The target is a bacterial rubrerythrin diiron-binding domain-containing protein.

Target sequence: MRVFNGYDVLQFAIRVEENGEAFYRETASMMVDNDVRDLFTRLAGEEINHKKTFEGMLAQLRDYQPPETYDGEYLMYLKSYIDGKAIFKDHPKIPEMAKARDREGALDFAIQREADSILYYEEMKKFAGEKHASVIDRIIAEERNHFVTLVAAKANRA

Starting binder sequence: MRPLTRKERFERLVARFVRQAEEIERVQRENPGASPVTRRILDIAYNEAESLALYFEALAEAE

Predicted starting complex, target first:
């Protein structure tokens, strides 16, 4: 039976940053507004910098392993998974965010993601030593700045 | 091989995020006595993967 530990916490942090980069990169490609597109492109790059920081911490803990991969046949399974799982019933506003205007829905979802990242990294400090806690606090500060920037962008309708 | 369409890219992201959600759900089941901190971390990570899967599934459906 596998025990969830600090290595797993860092692996999930790396995954959170990879997921953030993918979100910002892919939604930036959809943006009509140049300022939102440029903002999302910049934030995608900053997520990669955070990923590298966490990868550095992980290397200090133990040997690094490559990420898991998946194939295209999994897509049919995933459709059934999403449609059949009750876990998605508690997020009725997320499809609405995706179907709203590209700008508004994407900014709303981004703001939610930044808030969740901050919560994750605050809890993550419980597994980190004092050396890593200060580095994590710096990343938290950057994520808070992302949050404020996104809220400001949402308030400034283009 | 041709470049992926936007829909195909979104579908691949959905596959990635659902796999992540399933992995986290399994970890939760394997650790029923987890500390409050561990439970919160797993809940946040699960919610992130789930919300991304829903977001990109809706985008893929709209393509």
């Amino acid at each position: 039976m596998r025990v969830f530990n600090g290595y797993d916490v860092l692996q999930f942090a790396i995954r959170v940053e990879e997921n953030g980069e993918a979100f910002y990169r892919e939604t930036a490609s959809m943006m009509v507004d140049n300022d939102v597109r440029d903002l999302f492109t910049r934030l995608a790059g900053e997520e990669i910098n955070h990923k590298k920081t966490f990868e550095g911490m992980l290397a200090q803990l133990r040997d690094y392993q490559p990420p898991e991969t998946y194939d295209g046949e999994y897509l049919m399974y995933l459709k059934s998974y999403i449609d059949g799982k009750a876990i998605f019933k508690d997020h009725p506003k997320i499809p609405e965010m995706a179907k709203a205007r590209d700008r508004e829905g994407a900014l709303d979802f981004a703001i939610q993601r930044e808030a969740d990242s901050i919560l994750y990294y605050e809890e993550m400090k419980k597994f980190a030593g004092e050396k890593h806690a200060s580095v994590i606090d710096r990343i938290i500060a950057e994520e808070r700045n992302h949050f404020v920037t996104l809220v400001a962008a949402k308030a400034n309708r283009a | 091989m041709r470049p992926l369409t936007r829909k195909e890219r979104f579908e691949r992201l959905v596959a990635r995020f659902v796999r992540q959600a399933e992995e986290i759900e399994r970890v939760q089941r394997e650790n029923p006595g987890a500390s409050p901190v561990t439970r919160r971390i797993l809940d946040i990570a699960y919610n992130e993967a789930e919300s991304l899967a829903l977001y990109f599934e809706a985008l893929a459906e709209a393509e």

Every structure and binding effect described here is calculated, and none has been measured.

## Position 62

What does A62→E, late in the binder's second helix, do to the starting design?

Predicted affinity stays about level. Unlike the alanine, E62 reaches target R101, but contacts with target L75 and L78 lapse elsewhere, perhaps offsetting it. The starting design remains the baseline.

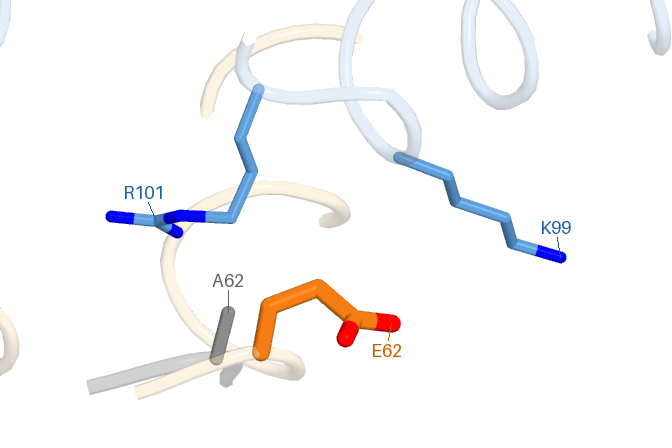
A62→E near target K99 and R101, with the old side chain gray, the new one orange and target residues blue. Only one of the repeated predictions is pictured each time, with dashes for its possible hydrogen bonds; some don't hold up in repeat predictions, and the text doesn't count them.

## Positions 12, 58 and 59

How does R12→K/A58→E/L59→I fare?

The calculation disfavors it. In the first helix, K12 lacks the arginine's hydrogen bond to the backbone of target Y70. In the second, E58 gives up the contact with target P95, while I59 keeps target M30 and trades A98 for A100 and R101. The binder also shifts, so no single swap can be blamed. The baseline stands.

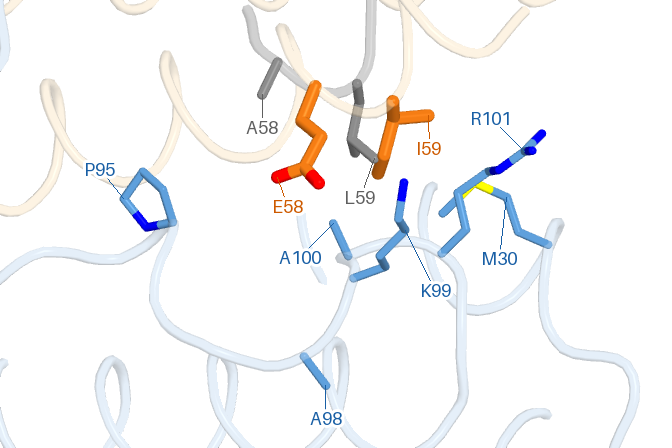
L59→I and A58→E with target M30, P95, A98, A100 and R101.

## Positions 20, 31 and 50

What comes of Q20→E/N31→S/E50→K?

The modelled interface deteriorates, and the variant is dropped. E20 adds a salt bridge to target R15, but K50 loses the glutamate's packing and hydrogen bond with target H91, which may outweigh it. Loop position 31 only grazes the target either way.

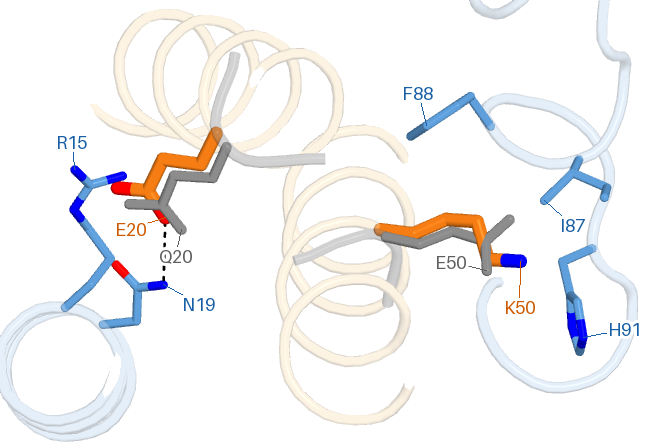
E50→K and Q20→E with target R15, N19, I87, F88 and H91.

## Position 57

What about E57→L in the second helix?

This swap is expected to help, and it becomes the baseline. Its own contacts explain little: the glutamate skims target K79 and I82, the leucine only I82. The benefit may be indirect, since binder A45 now meets target F12, and binder Y55 leaves target I94 and A98 to hydrogen-bond with the backbone of A100.

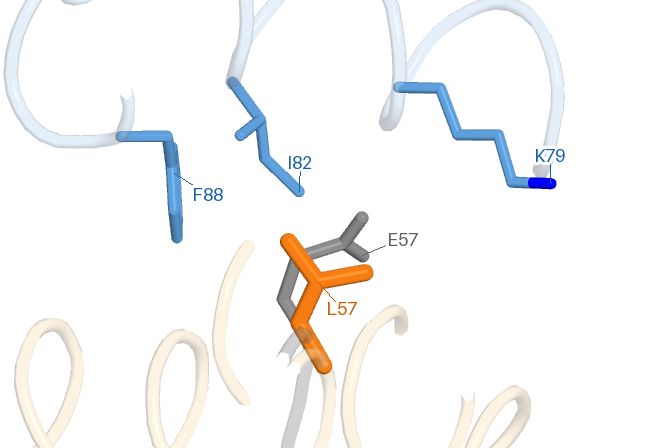
E57→L beside target K79, I82 and F88.

## Position 44

Does I44→V, which removes one methyl group, matter?

Yes, predicted affinity decreases, so I44 stays. Both side chains lie against target D116, L119 and Y120. With the partners unchanged, the likely cause is that valine fills the space less snugly.

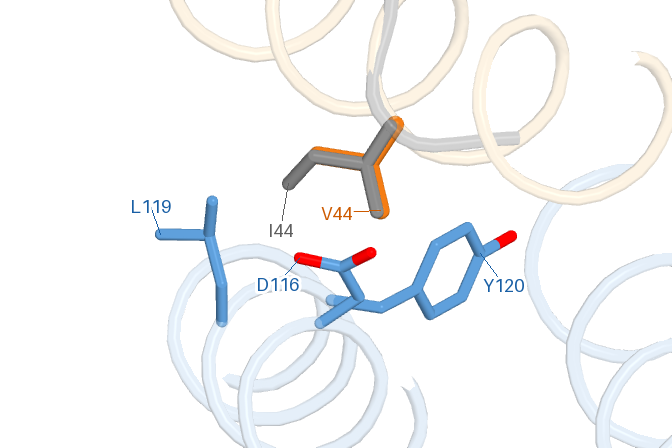
I44→V against target D116, L119 and Y120.

## Positions 40, 49 and 61

What happens with R40→F/A49→F/E61→R, all in the second helix?

The modelled interface improves, making this the baseline. F40 gives up a salt bridge to target E123 but escapes the like charge of target K126 and, as the binder shifts, reaches target L78 and Y81. F49 rests on target R15 and V16, where alanine had no lasting contact. Position 61 has none before or after. The added aromatic surface plausibly helps, though this variant cannot divide the credit.

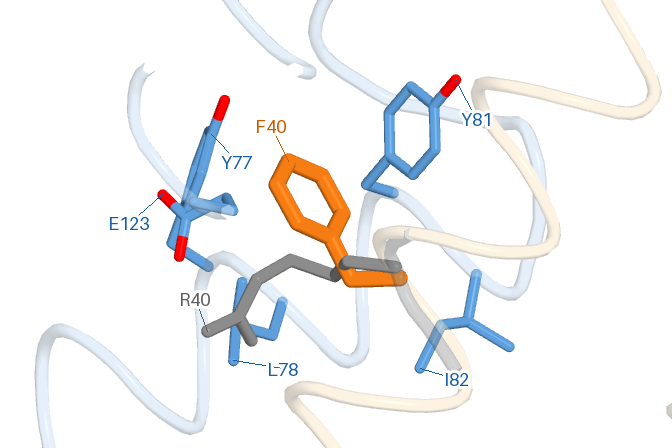
R40→F with target L78, Y81 and E123, the old binder overlaid on the new pose.

## Positions 6, 41 and 62

What is the effect of R6→A/I41→G/A62→R?

Predicted affinity decreases sharply, and the baseline holds. I41 nestles among target F4, V9, Y120, E123 and F127, whereas glycine hardly reaches Y120 and E123. Emptying that largely hydrophobic pocket with a poor helix former is the likeliest cause. However, A6 also loses target M30, and R62 hydrogen-bonds to the backbone of target A98 while sitting near the like charge of R101.

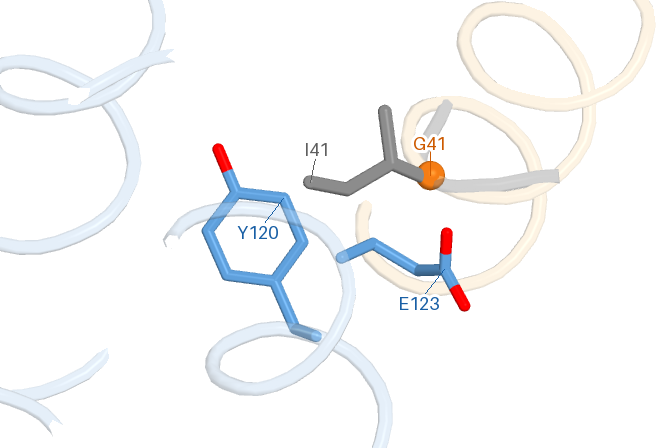
I41→G beside target Y120 and E123, the old binder overlaid on the new pose.

## Position 16

How does R16→I in the first helix turn out?

By the model, it is less likely to bind, so arginine stays. R16 only brushes target E18, N19 and A22, and isoleucine makes no lasting contact. Lost attraction to E18 is possible, but such faint contacts do not settle the reason.

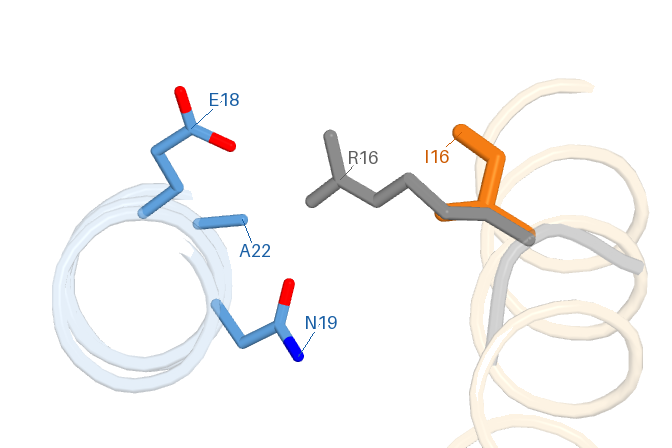
R16→I near target E18, N19 and A22.

## Position 52

What does L52→R do?

It is expected to hurt badly and is discarded, with no reliable placement found for the binder. L52 sits in the second helix against target N19, F23 and F109. Arginine would push a long, charged side chain between aromatic rings and near target R113, probably a poor fit on both counts.

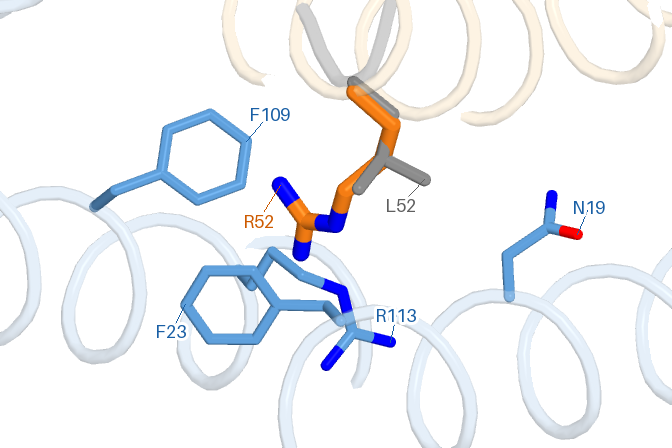
L52→R placed on the earlier pose, among target N19, F23, F109 and R113.

## Positions 35, 37 and 48

Where does S35→Q/V37→S/E48→H lead?

The variant is disfavored by the calculation and set aside. In the loop, Q35 loses target E68. The small, polar S37 gives up valine's packing on target Y70 and F127. H48 still touches target V16 and R113, but without the salt bridge to R113 or the hydrogen bond to S117. Any of these losses could contribute.

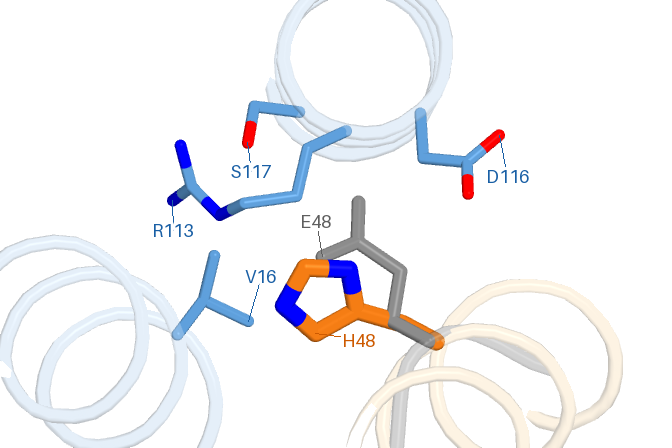
E48→H with target V16, R113 and S117, the old binder overlaid on the new pose.

## Positions 20, 48 and 51

And Q20→K/E48→T/S51→I?

The modelled interface deteriorates severely, leaving no dependable arrangement to inspect. In the baseline, which is kept, Q20 hydrogen-bonds to target N19, E48 pairs with target R113, and S51 touches target F109. Lysine might be repelled by neighboring target R15, and threonine cannot form the salt bridge, but these are inferences.

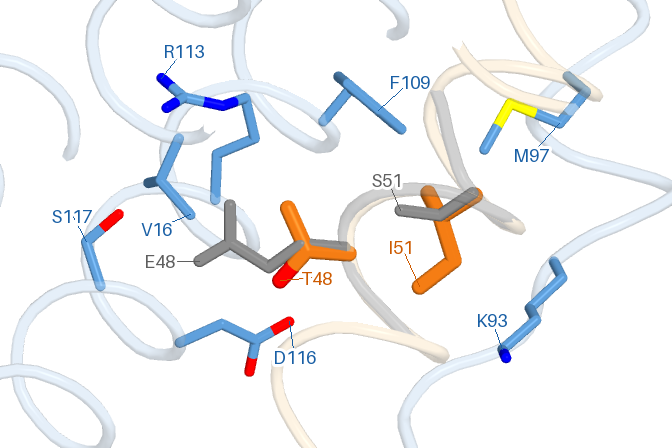
E48→T and S51→I placed on the earlier pose, near target V16, F109, R113 and S117.

## Position 40

What if F40→R restores the original arginine?

The calculation shows no real preference, and F40 stays. In a shifted pose, R40 regains the salt bridge to target E123, again near K126, and loses target L78 and Y81. Either chemistry appears to serve. The earlier gain therefore probably owes more to A49→F or E61→R, and only F49 touches the target.

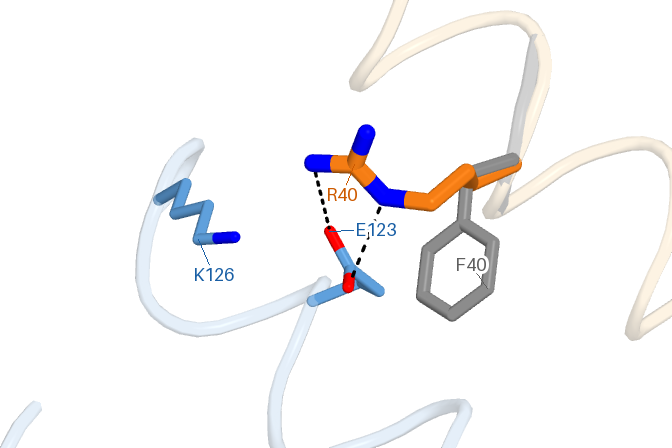
F40→R with target E123 and K126, the old binder overlaid on the new pose.

## Position 51

What does S51→I do alone?

Predicted affinity is essentially unchanged, as is the baseline. Isoleucine leans on target F109 just as serine does. The collapse of Q20→K/E48→T/S51→I thus seems to stem from the other swaps or from the combination.

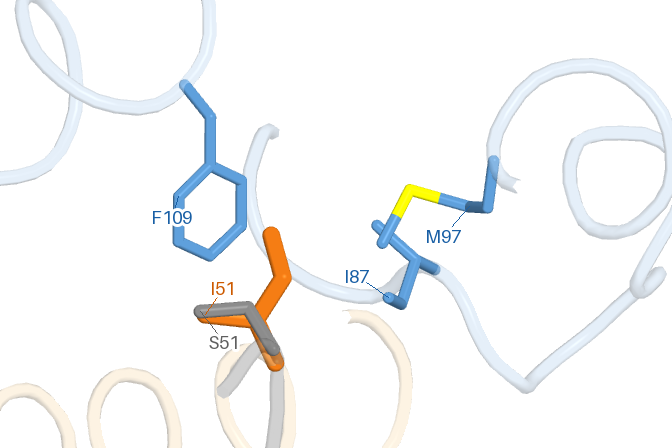
S51→I near target I87, M97 and F109.

## Positions 37, 48 and 55

How does V37→Q/E48→K/Y55→I compare?

It is about as likely to bind, by the model, and is not adopted. Q37 loosens from target Y70 and F127. I55 keeps target M97 and F109 but loses F23, T27 and A100. Despite the like charge, K48 hydrogen-bonds to the backbone of target R113, and it keeps V16 and S117 while reaching D116. The binder shifts and its first helix picks up target A22, L78 and I82, which may compensate. The salt bridge at position 48 appears replaceable in this setting.

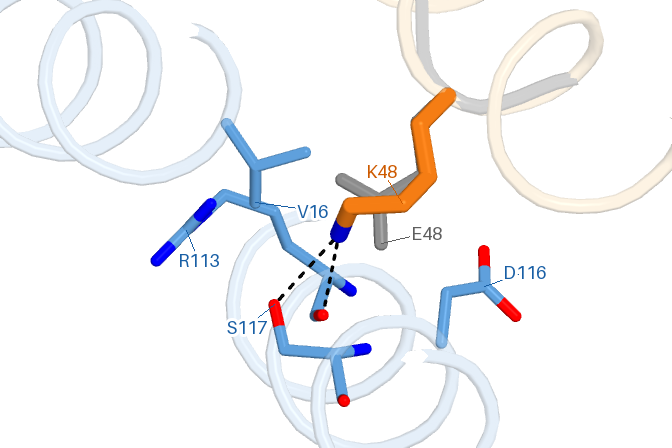
E48→K with target V16, R113, D116 and S117, the old binder overlaid on the new pose.

## Positions 16, 45 and 48

What follows from R16→Y/A45→F/E48→H?

Predicted affinity falls steeply, and the variant, which has no trustworthy pose, is dropped. A45 lies directly against target Y120, so phenylalanine may be too bulky there. The variant also removes R16 and the E48 bridge to target R113, so crowding is only one candidate.

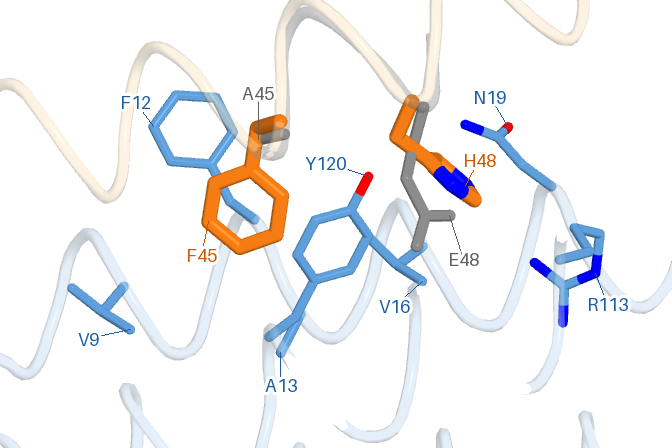
E48→H and A45→F with target F12, V16, R113 and Y120.

## Positions 9, 39 and 40

What is the result of R9→L/R39→K/F40→Y?

The calculation strongly disfavors it and cannot place the binder with confidence, so the baseline stays. Leucine cannot keep the salt bridge from R9 to target E26, and tyrosine adds a hydroxyl near target L78 and Y81. Either could matter more than position 39, where arginine has no lasting contact.

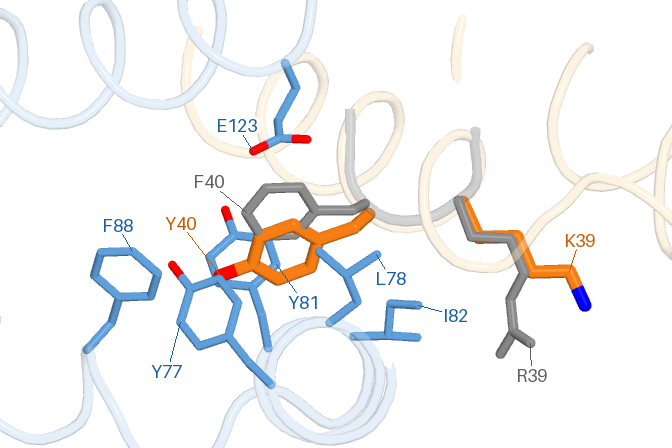
F40→Y and R39→K placed on the earlier pose, near target L78, Y81 and E123.

## Positions 10, 30 and 41

How does the model treat F10→I/E30→L/I41→E?

These swaps are expected to hurt greatly and are not kept. I10 loses target E26 and scarcely reaches M30, while position 30 only skims target M1 either way. E41 gains a hydrogen bond to the backbone of target M124, but loses F4 and V9 and puts a negative charge beside E123. As with glycine, disturbing this pocket is a plausible cause, though neither swap is tested alone.

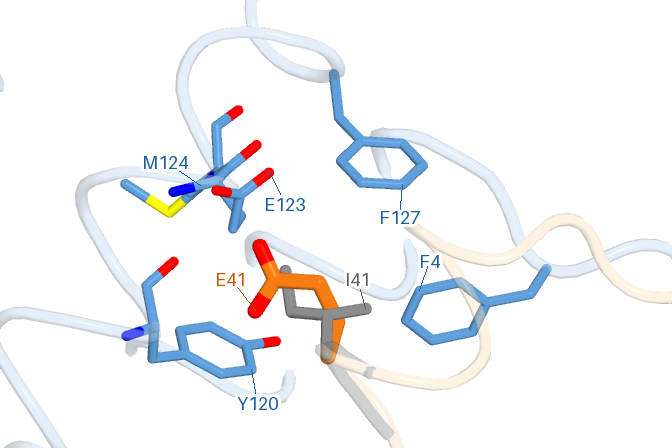
I41→E among target F4, Y120, E123, M124 and F127, the old binder overlaid on the new pose.

## Positions 38, 59 and 62

What does T38→D/L59→E/A62→V bring?

The modelled interface deteriorates markedly, and the baseline is retained. D38 gains a salt bridge to target K126, and V62 settles against target R101. But E59 loses target A100 and sets a charge against the nonpolar M30, which may be costly. The binder shifts, and its E63 loses a salt bridge to target R101.

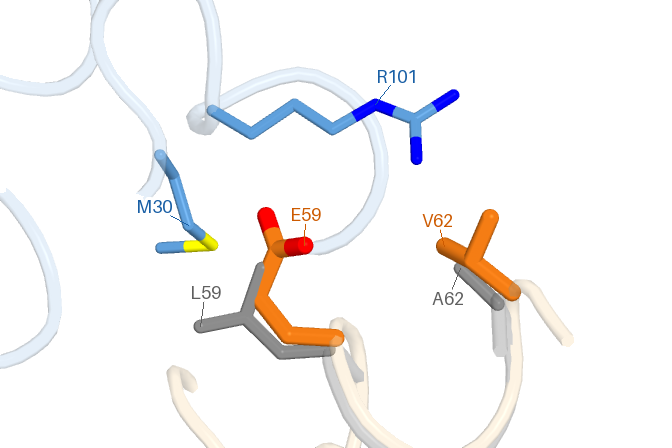
L59→E and A62→V with target M30 and R101, the old binder overlaid on the new pose.

## The resulting binder

The best design overall carries R40→F/A49→F/E57→L/E61→R. By the model, it is far more likely to bind than the starting design.

Final sequence: MRPLTRKERFERLVARFVRQAEEIERVQRENPGASPVTRFILDIAYNEFESLALYFLALARAE

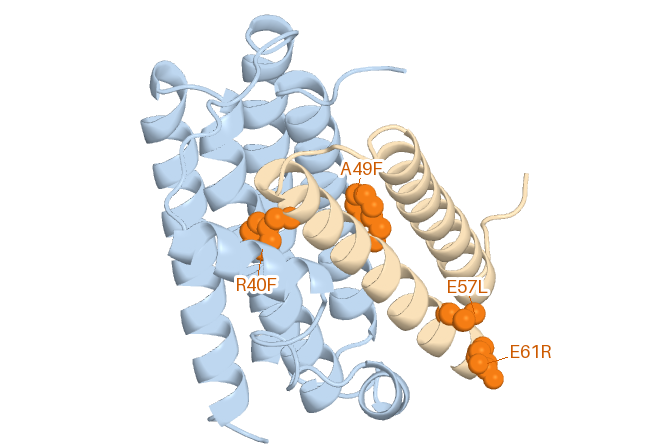
The final complex, with the target pale blue, the binder pale orange and the changed side chains as orange spheres.

The predictions favor a binder whose second helix lays well-fitted hydrophobic side chains along the target. The clearest cases are L52 against target F23 and F109, and I44 against target L119 and Y120. Combined swaps also point to I41 in the pocket of target F4, V9, Y120 and F127, to L59 on target M30, and to F49 over target R15 and V16. Leucine is preferred to glutamate at 57, and arginine to isoleucine at 16, though both barely meet the target.

Polar contacts accompany this core: binder R9 with target E26, Q20 with target N19, and E48 with target R113 and S117. None is tested alone, and lysine can serve at 48 alongside other swaps. Position 40 accepts phenylalanine or arginine, and 51 accepts serine or isoleucine.

The calculations argue against arginine at 52 and valine at 44 and, less directly, against glycine or charge at 41, charge at 59 and bulk at 45. A new salt bridge does not by itself ensure higher predicted affinity.